# Substitutions in a minibinder against a bacterial DUF4145 domain-containing protein

The target is a bacterial DUF4145 domain-containing protein.

Target sequence: MPEIARNSLIEAKICFKARAYSACAVMCGRAIEGVCKNHDAKTRTLAAGLKKLKEDGVIDSRLFSWGEALRENRNLGAHATTEKVSKDDAQDLLDFSIAICDYVFVLNEKWERFQNRKKMAGSEKF

Starting binder sequence: DSDEEARFAAALRAMFTLEGSFDGSDDEEDFEIVLRELKEIRVDRRTVKRAVERQTRRVSSRRERRFLEALFRLMESGDPDFDELVRLFRRAFR

Predicted complex (target, then binder):
């Protein structure tokens, strides 16, 4: 997991527990930006970054639709969060941020490790 | 109270996590959002002083220390100079 995404999630969780919900939302957005830029460093917006992740098969359509719903409800994106952020809004952003980071980095890492072991063994799978 | 102190400290700490990303328009807006949250948290002067002193032990540069001093004055006075804080933040974390 890229350091900016990891650090941003750590701070988002700290902010959420402390009821600093606007800071939490900002840190969630930066974590998601870190995911997108890790995949394509030329990403300029969260919308384009999420679309690229979906198009390249890094996230499935469910995760993409979740991110789009958050953007439509002004939960995701710096410009959409100029108002006071509620606990529920912060929770929704935190849940998505954790889910996309876990899907992209934890799940994919475990899958690649499994595949590499099977390829190194050069063997049949049962 | 202790809940508001924890809230203030968490928001203050989060600002120093922004340092690597503060060179775009979205980064500046993120900084302003957190600053507004810090200003809205109702804490007394001693609580602000404790939080600033705690964060000062975590920073290593004179520029970061100057930023924290300016933030303390902003929170104490109630008369925000956001443009000055943004400039100081950029110099501290560029």
């Amino acid at each position: 997991m890229p350091e900016i995404a990891r650090n941003s999630l750590i701070e988002a969780k700290i902010c959420f527990k402390a009821r600093a919900y606007s800071a939490c939302a900002v840190m969630c957005g930066r974590a998601i930006e870190g995911v997108c830029k890790n995949h394509d460093a030329k990403t300029r917006t969260l919308a384009a970054g999420l679309k690229k992740l979906k198009e390249d098969g890094v996230i499935d359509s469910r995760l993409f639709s979740w991110g789009e719903a958050l953007r439509e409800n002004r939960n995701l994106g710096a410009h959409a969060t100029t108002e006071k952020v509620s606990k529920d809004d912060a929770q929704d952003l935190l849940d998505f941020s954790i889910a996309i980071c876990d899907y992209v980095f934890v799940l994919n890492e475990k899958w690649e490790r499994f595949q590499n072991r099977k390829k190194m063994a050069g063997s049949e799978k049962f | 109270d202790s809940d508001e102190e924890a809230r203030f400290a968490a928001a203050l700490r989060a600002m120093f996590t922004l340092e690597g990303s503060f060179d775009g328009s979205d980064d500046e807006e993120d900084f302003e959002i957190v600053l507004r949250e810090l200003k809205e948290i109702r804490v007394d002067r001693r609580t602000v002083k404790r939080a600033v002193e705690r964060q000062t032990r975590r920073v290593s540069s004179r520029r970061e220390r100057r930023f924290l001093e300016a933030l303390f004055r902003l929170m104490e006075s109630g008369d925000p100079d956001f443009d000055e804080l943004v400039r100081l933040f950029r110099r501290a974390f560029r």

All structures and effects described here come from computation, not from experiment.

## Candidate 1: L85A

Binder residue L85, in helix 5, makes no lasting contact with the target. Shortening it to alanine is predicted to be neutral, so the starting design remains the baseline. A85 is equally uninvolved, which probably explains the tolerance.

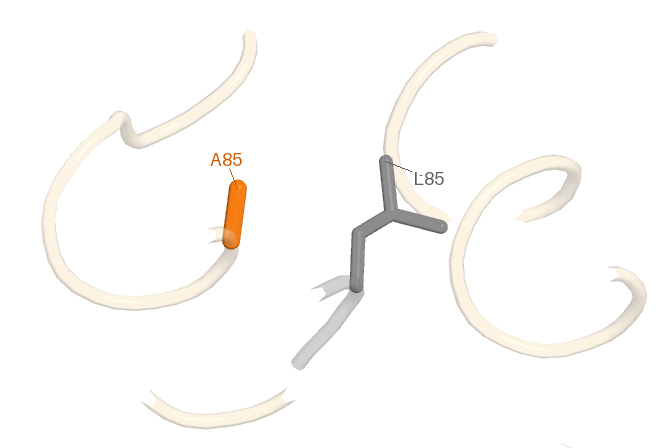
L85A, with the old side chain in gray and the new in orange; target residues, blue in other close-ups, are too distant to appear. The close-ups each come from a single predicted structure, whose polar contacts are dashed; the text counts only contacts that most of the models share.

## Candidate 2: L12I

L12 lies in binder helix 1 and does not engage the target. The predicted effect of isoleucine is negative, and leucine stays. I12 makes no steady contact either, so the interface offers no explanation. A β-branched side chain may suit the binder's own helix less well.

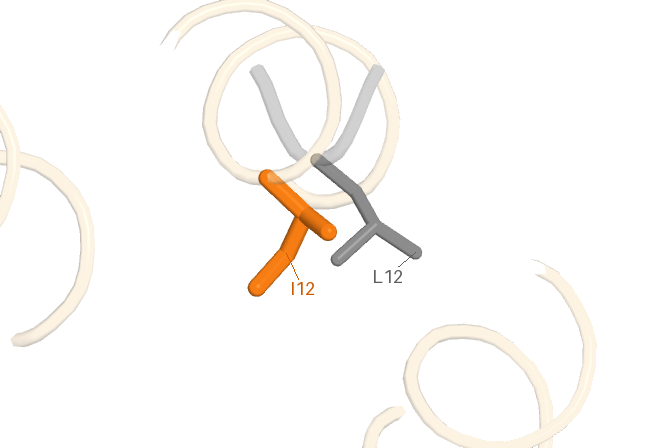
L12I, with no target residue near enough to draw.

## Candidate 3: S61P

S61, in binder helix 4, has no regular partner on the target. The proline variant outperforms the baseline in silico and replaces it. P61 also stays off the target, but binder S21 gains a backbone hydrogen bond to target R30. Any benefit is presumably indirect, perhaps through a more constrained backbone.

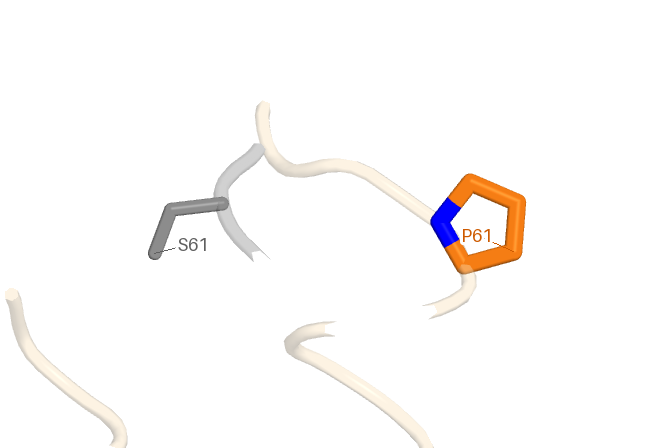
S61P, with the old binder overlaid on the new pose and no target residue nearby.

## Candidate 4: G24S

G24 sits in the loop between binder helices 1 and 2, without a persistent target contact. With serine, predicted binding is unchanged, and the baseline stands. S24 finds no partner, and the backbone hydrogen bond from binder S21 to target R30 disappears, suggesting that this bond alone does not explain the benefit of P61.

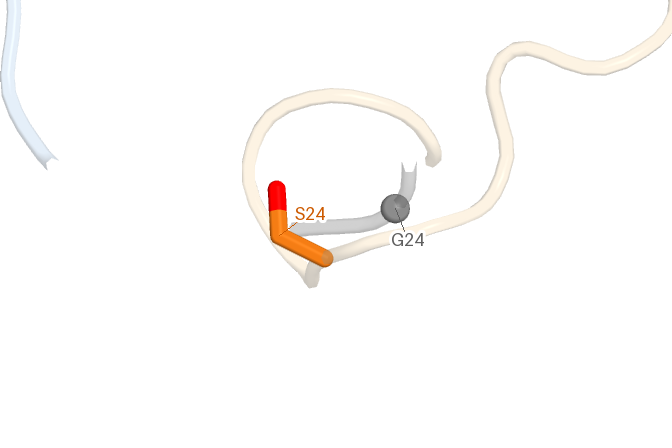
G24S, with the old binder overlaid on the new pose and no target residue in range.

## Candidate 5: D23A+E37N+E40K

Binder loop residue D23 forms a salt bridge with target K37. In helix 2, binder E40 rests against target K84, while binder E37 contacts target A20 and S22 and hydrogen-bonds to the backbone of Y21, S22 and A23.

The combination is predicted to be strongly deleterious and is dropped. No reliable bound arrangement emerges. Target residues 21 to 23 begin a helix, where exposed backbone NH groups welcome a carboxylate, so losing E37 is a plausible cause. Repulsion between binder K40 and target K84 could also contribute.

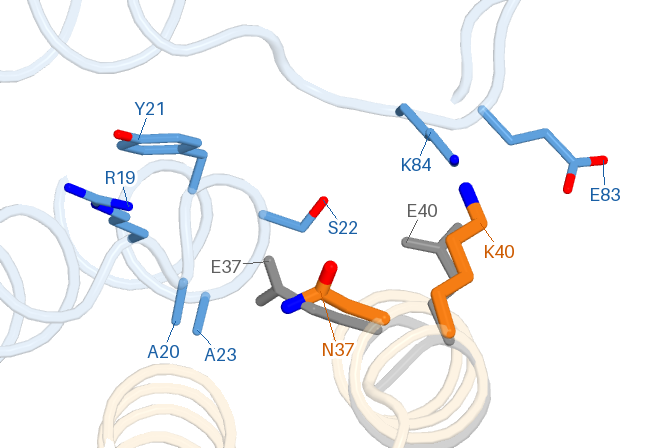
E37N+E40K placed on the earlier pose, with target R19 to A23, E83 and K84.

## Candidate 6: D27S

D27, in binder helix 2, forms a salt bridge with target R30. Serine is predicted to be neutral and is not adopted. S27 only grazes the arginine, so this bridge appears dispensable, possibly because binder D30 also pairs with it.

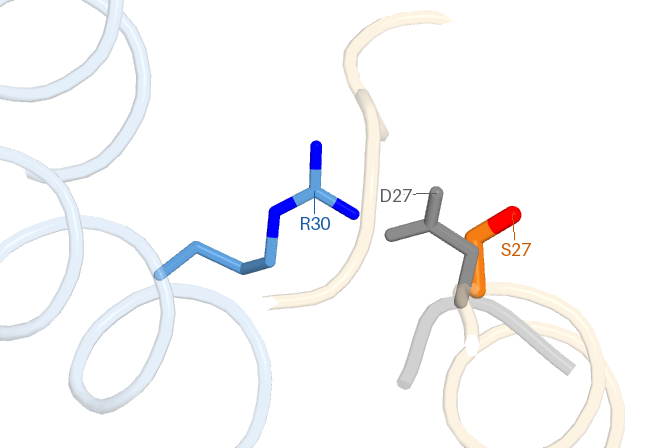
D27S beside target R30.

## Candidate 7: L18T+D27N+E37N

L18, in binder helix 1, lies against target V26, M27 and R30. Binder D27 pairs with that arginine, and binder E37 caps the target helix beginning at Y21.

Predicted binding is greatly reduced, and the baseline is kept. T18 and N27 scarcely reach target R30. N37 still touches target S22 but retains a backbone hydrogen bond only to A23. Binder V34 loses target A23, although binder F22 gains target E33 and K37. Since D27S is tolerated, poorer packing at position 18 and an incomplete cap are the likelier causes.

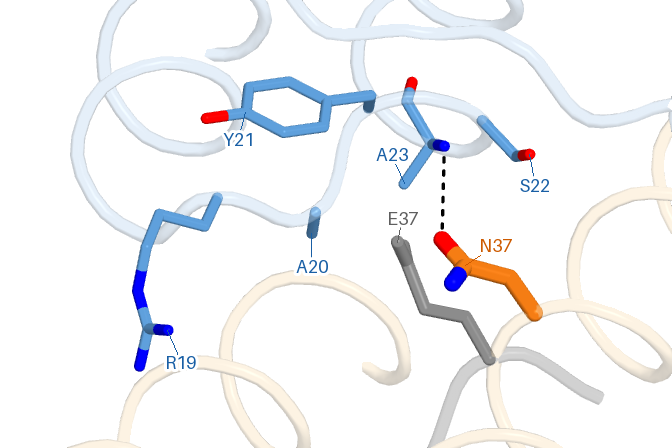
E37N with target R19, A20, Y21, S22 and A23.

## Candidate 8: A10F+R13H+L18Q

All three positions are in binder helix 1. A10 touches target C15, R13 forms a salt bridge with target E11, and L18 covers target V26, M27 and R30.

The candidate underperforms severely in silico and is set aside. Its position on the target is too uncertain for contacts to be assigned. Phenylalanine may crowd a site that fits alanine, and glutamine may be too polar for the patch around target M27, but these effects cannot be separated.

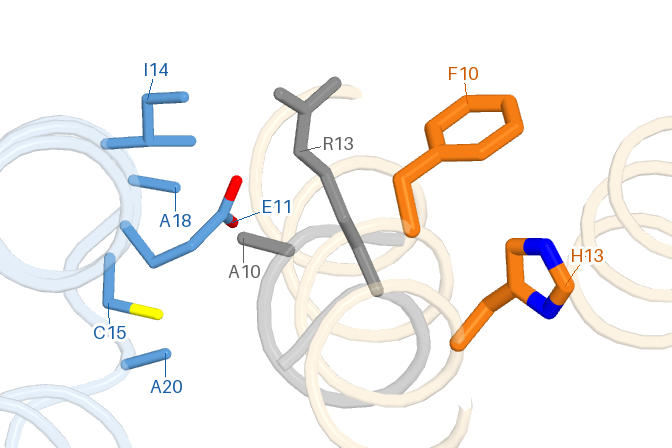
A10F+R13H placed on the earlier pose, with target E11, I14, C15, A18 and A20.

## Candidate 9: L18I+D23K+E29R

Binder L18 contacts target V26, M27 and R30, and binder D23 pairs with target K37. E29, in binder helix 2, has no stable partner in the baseline.

Together the substitutions are predicted to strengthen binding, and all three enter the baseline. I18 keeps contact with target M27 and R30, while K23 merely brushes target K37. R29 hydrogen-bonds to target N75 and leans on A78, despite the like charge of target R74 nearby. Binder F22 now meets target I4 and E33 and forms a backbone hydrogen bond to R30, as binder S21 loses its own. The added contacts may outweigh the lost salt bridge, though no single substitution can be credited.

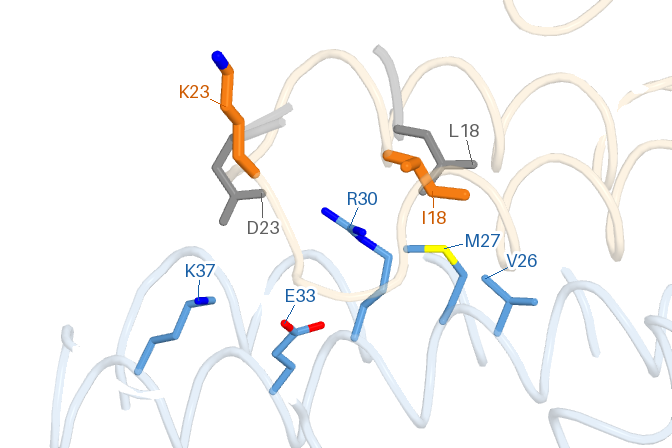
L18I+D23K with target V26, M27, R30, E33 and K37.

## Candidate 10: T17Y+I18D+S25H

In binder helix 1, T17 touches target E11 and M27, and I18 touches target M27 and R30. Binder loop residue S25 hydrogen-bonds to target E33 and contacts T45.

The predicted effect is strongly negative, leaving the baseline in place. Y17 extends to target N7 and S8 and adds hydrogen bonds, but D18 and H25 disengage, and binder F22 loses target I4. The tyrosine's gains apparently cannot offset a charge at the nonpolar position 18 and a less well attached loop.

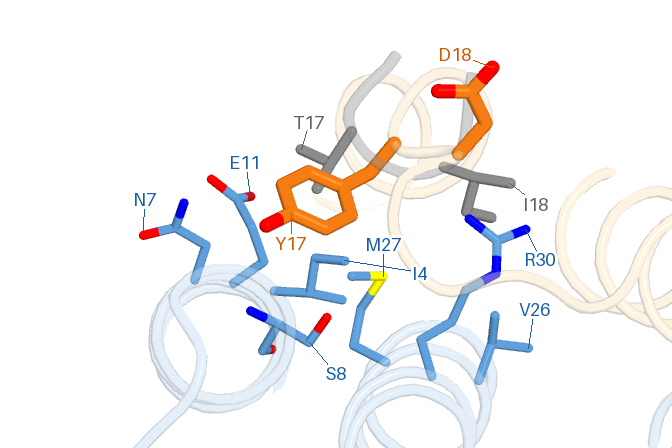
T17Y+I18D with target I4, N7, S8, E11, V26, M27 and R30.

## Candidate 11: A11D

A11, in binder helix 1, makes only glancing contact with target A20 and A23. Aspartate is predicted to weaken binding greatly and is rejected. The model yields no dependable complex. There is probably neither room for a larger side chain nor a partner for its charge beside those two alanines, so even a lightly touching position can be restrictive.

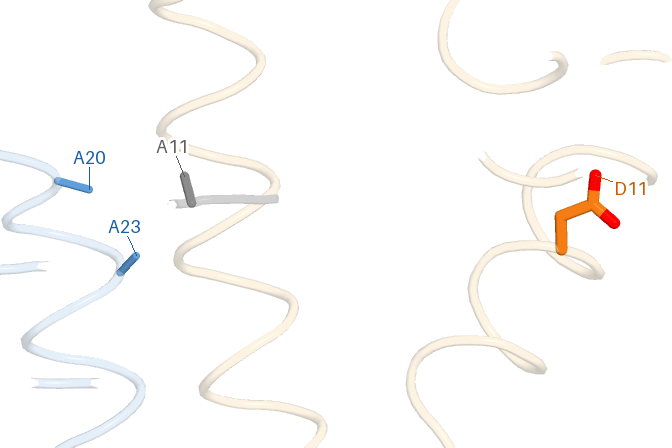
A11D placed on the earlier pose, with target A20 and A23.

## Candidate 12: I18Q+R36H+E37V

Binder I18 rests on target M27 and R30. In binder helix 2, R36 touches target A80, and E37 bonds to the target backbone from Y21 to A23.

Predicted binding is sharply reduced, and nothing is carried forward. The binder cannot be placed with confidence. Valine's side chain cannot accept the capping hydrogen bonds, and glutamine again makes position 18 polar; either could account for the loss.

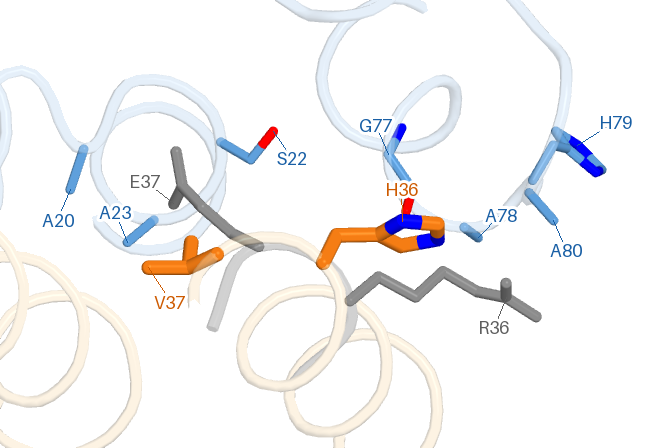
R36H+E37V placed on the earlier pose, with target A20, S22, A23 and G77 to A80.

## Candidate 13: F22W

Binder loop residue F22 nestles among target I4, R30, E33, G34 and K37, with a backbone hydrogen bond to R30. Tryptophan leaves predicted binding unchanged, and phenylalanine is retained. Yet W22 holds no consistent target contact, and binder V34 loses target V26. The contacts do not explain this tolerance.

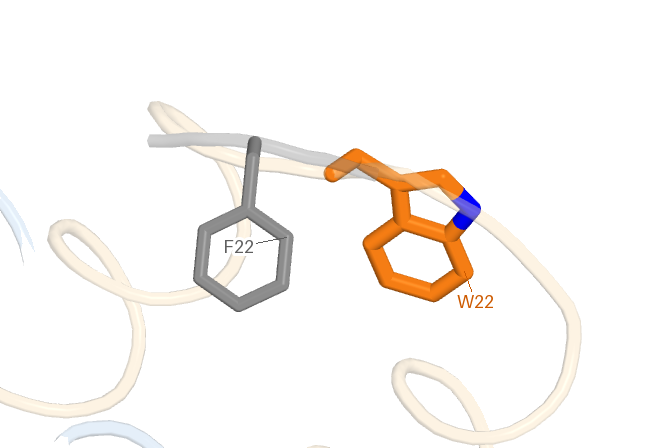
F22W, with the old binder overlaid on the new pose and no target residue close enough to show.

## Candidate 14: R13E

R13, in binder helix 1, lies alongside target E11 and forms a salt bridge with it. The charge reversal is predicted to be neutral, so the baseline holds. E13 stays against E11 despite their like charges, and binder A14 gains contact with that same residue. The bridge probably contributes little, as is common for ion pairs screened by water.

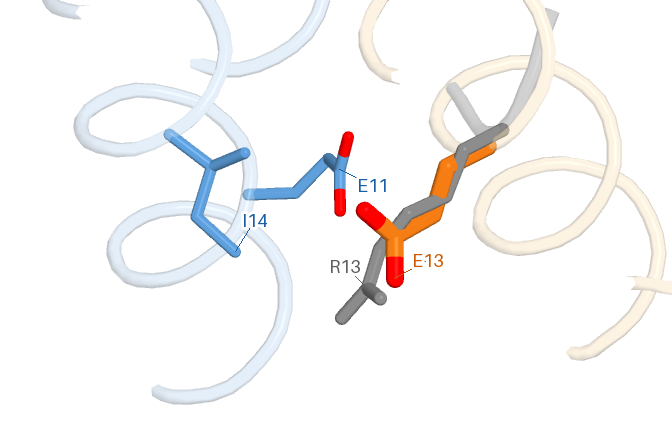
R13E with target E11 and I14.

## Candidate 15: A10T+R13P+K23L

In binder helix 1, A10 touches target C15 and R13 pairs with target E11. In the binder loop, K23 just reaches target K37.

This set is predicted to be highly deleterious and is discarded. T10 shifts to target I14 and A18, and P13 has little contact with target E11. L23 settles against target I4, R30, E33 and K37, while binder F22 loses target I4 and binder A14 loses target M27. Because position 13 tolerates charge reversal, helix distortion by proline is a likelier cause than the missing salt bridge, although the other substitutions may share responsibility.

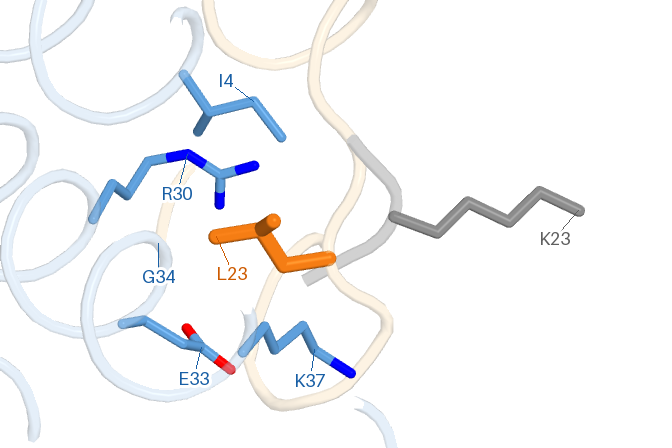
K23L with target I4, R30, E33, G34 and K37.

## Candidate 16: R13D+R29T+I33Y

Binder R13 pairs with target E11. In binder helix 2, R29 engages target N75 and A78, and I33 fits among target S22, V26, R74, G77 and A78.

Predicted binding is essentially unchanged, and the baseline is kept. D13 remains against target E11, T29 only skims target A78, and Y33 contacts target V26 and T81. Small gains elsewhere, including a hydrogen bond from binder S25 to target K37, may balance the losses.

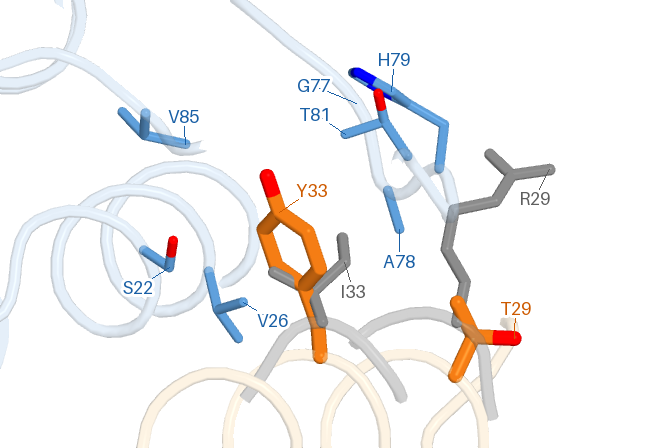
R29T+I33Y with target S22, V26, G77, A78, H79, T81 and V85.

## The final design: L18I+D23K+E29R+S61P

Candidate 9, which inherits S61P, is the best design overall. It far outperforms the starting binder in silico, and its interface is modelled with confidence.

Final binder sequence: DSDEEARFAAALRAMFTIEGSFKGSDDERDFEIVLRELKEIRVDRRTVKRAVERQTRRVSPRRERRFLEALFRLMESGDPDFDELVRLFRRAFR

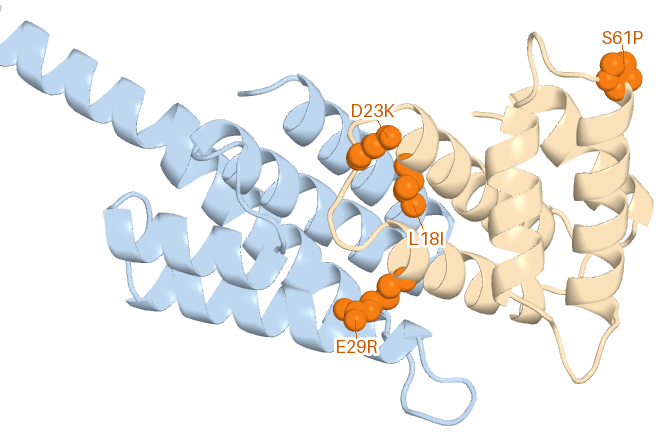
The final complex, with the target in pale blue, the binder in pale orange and the side chains that differ from the start as orange spheres.

## What the target wants from a binder

The predictions favor an interface built from binder helices 1 and 2 and the loop between them. At its center, binder A14, T17, I18, I33 and V34 cover the nonpolar surface around target A23, V26 and M27. Position 18 does best with leucine or isoleucine, and position 37 with a glutamate that caps the target helix at Y21 to A23. Every candidate that makes 18 polar or replaces E37 fares far worse, though always alongside other substitutions. Position 11 appears to need a small, uncharged residue, since aspartate alone causes a large predicted loss.

Around this center, binder D30 pairs with target R30, binder S25 bonds to target E33, and binder E40 pairs with target K84, but none is tested alone. The salt bridges of binder R13 and D27 appear expendable. Position 22 accepts either phenylalanine or tryptophan, and positions 29 and 33 tolerate a joint change.

The predictions favor keeping P61 away from the interface and retaining I18, K23 and R29 as a set. They argue against β-branching at binder position 12 and, less certainly, against larger residues at position 10 or proline within helix 1.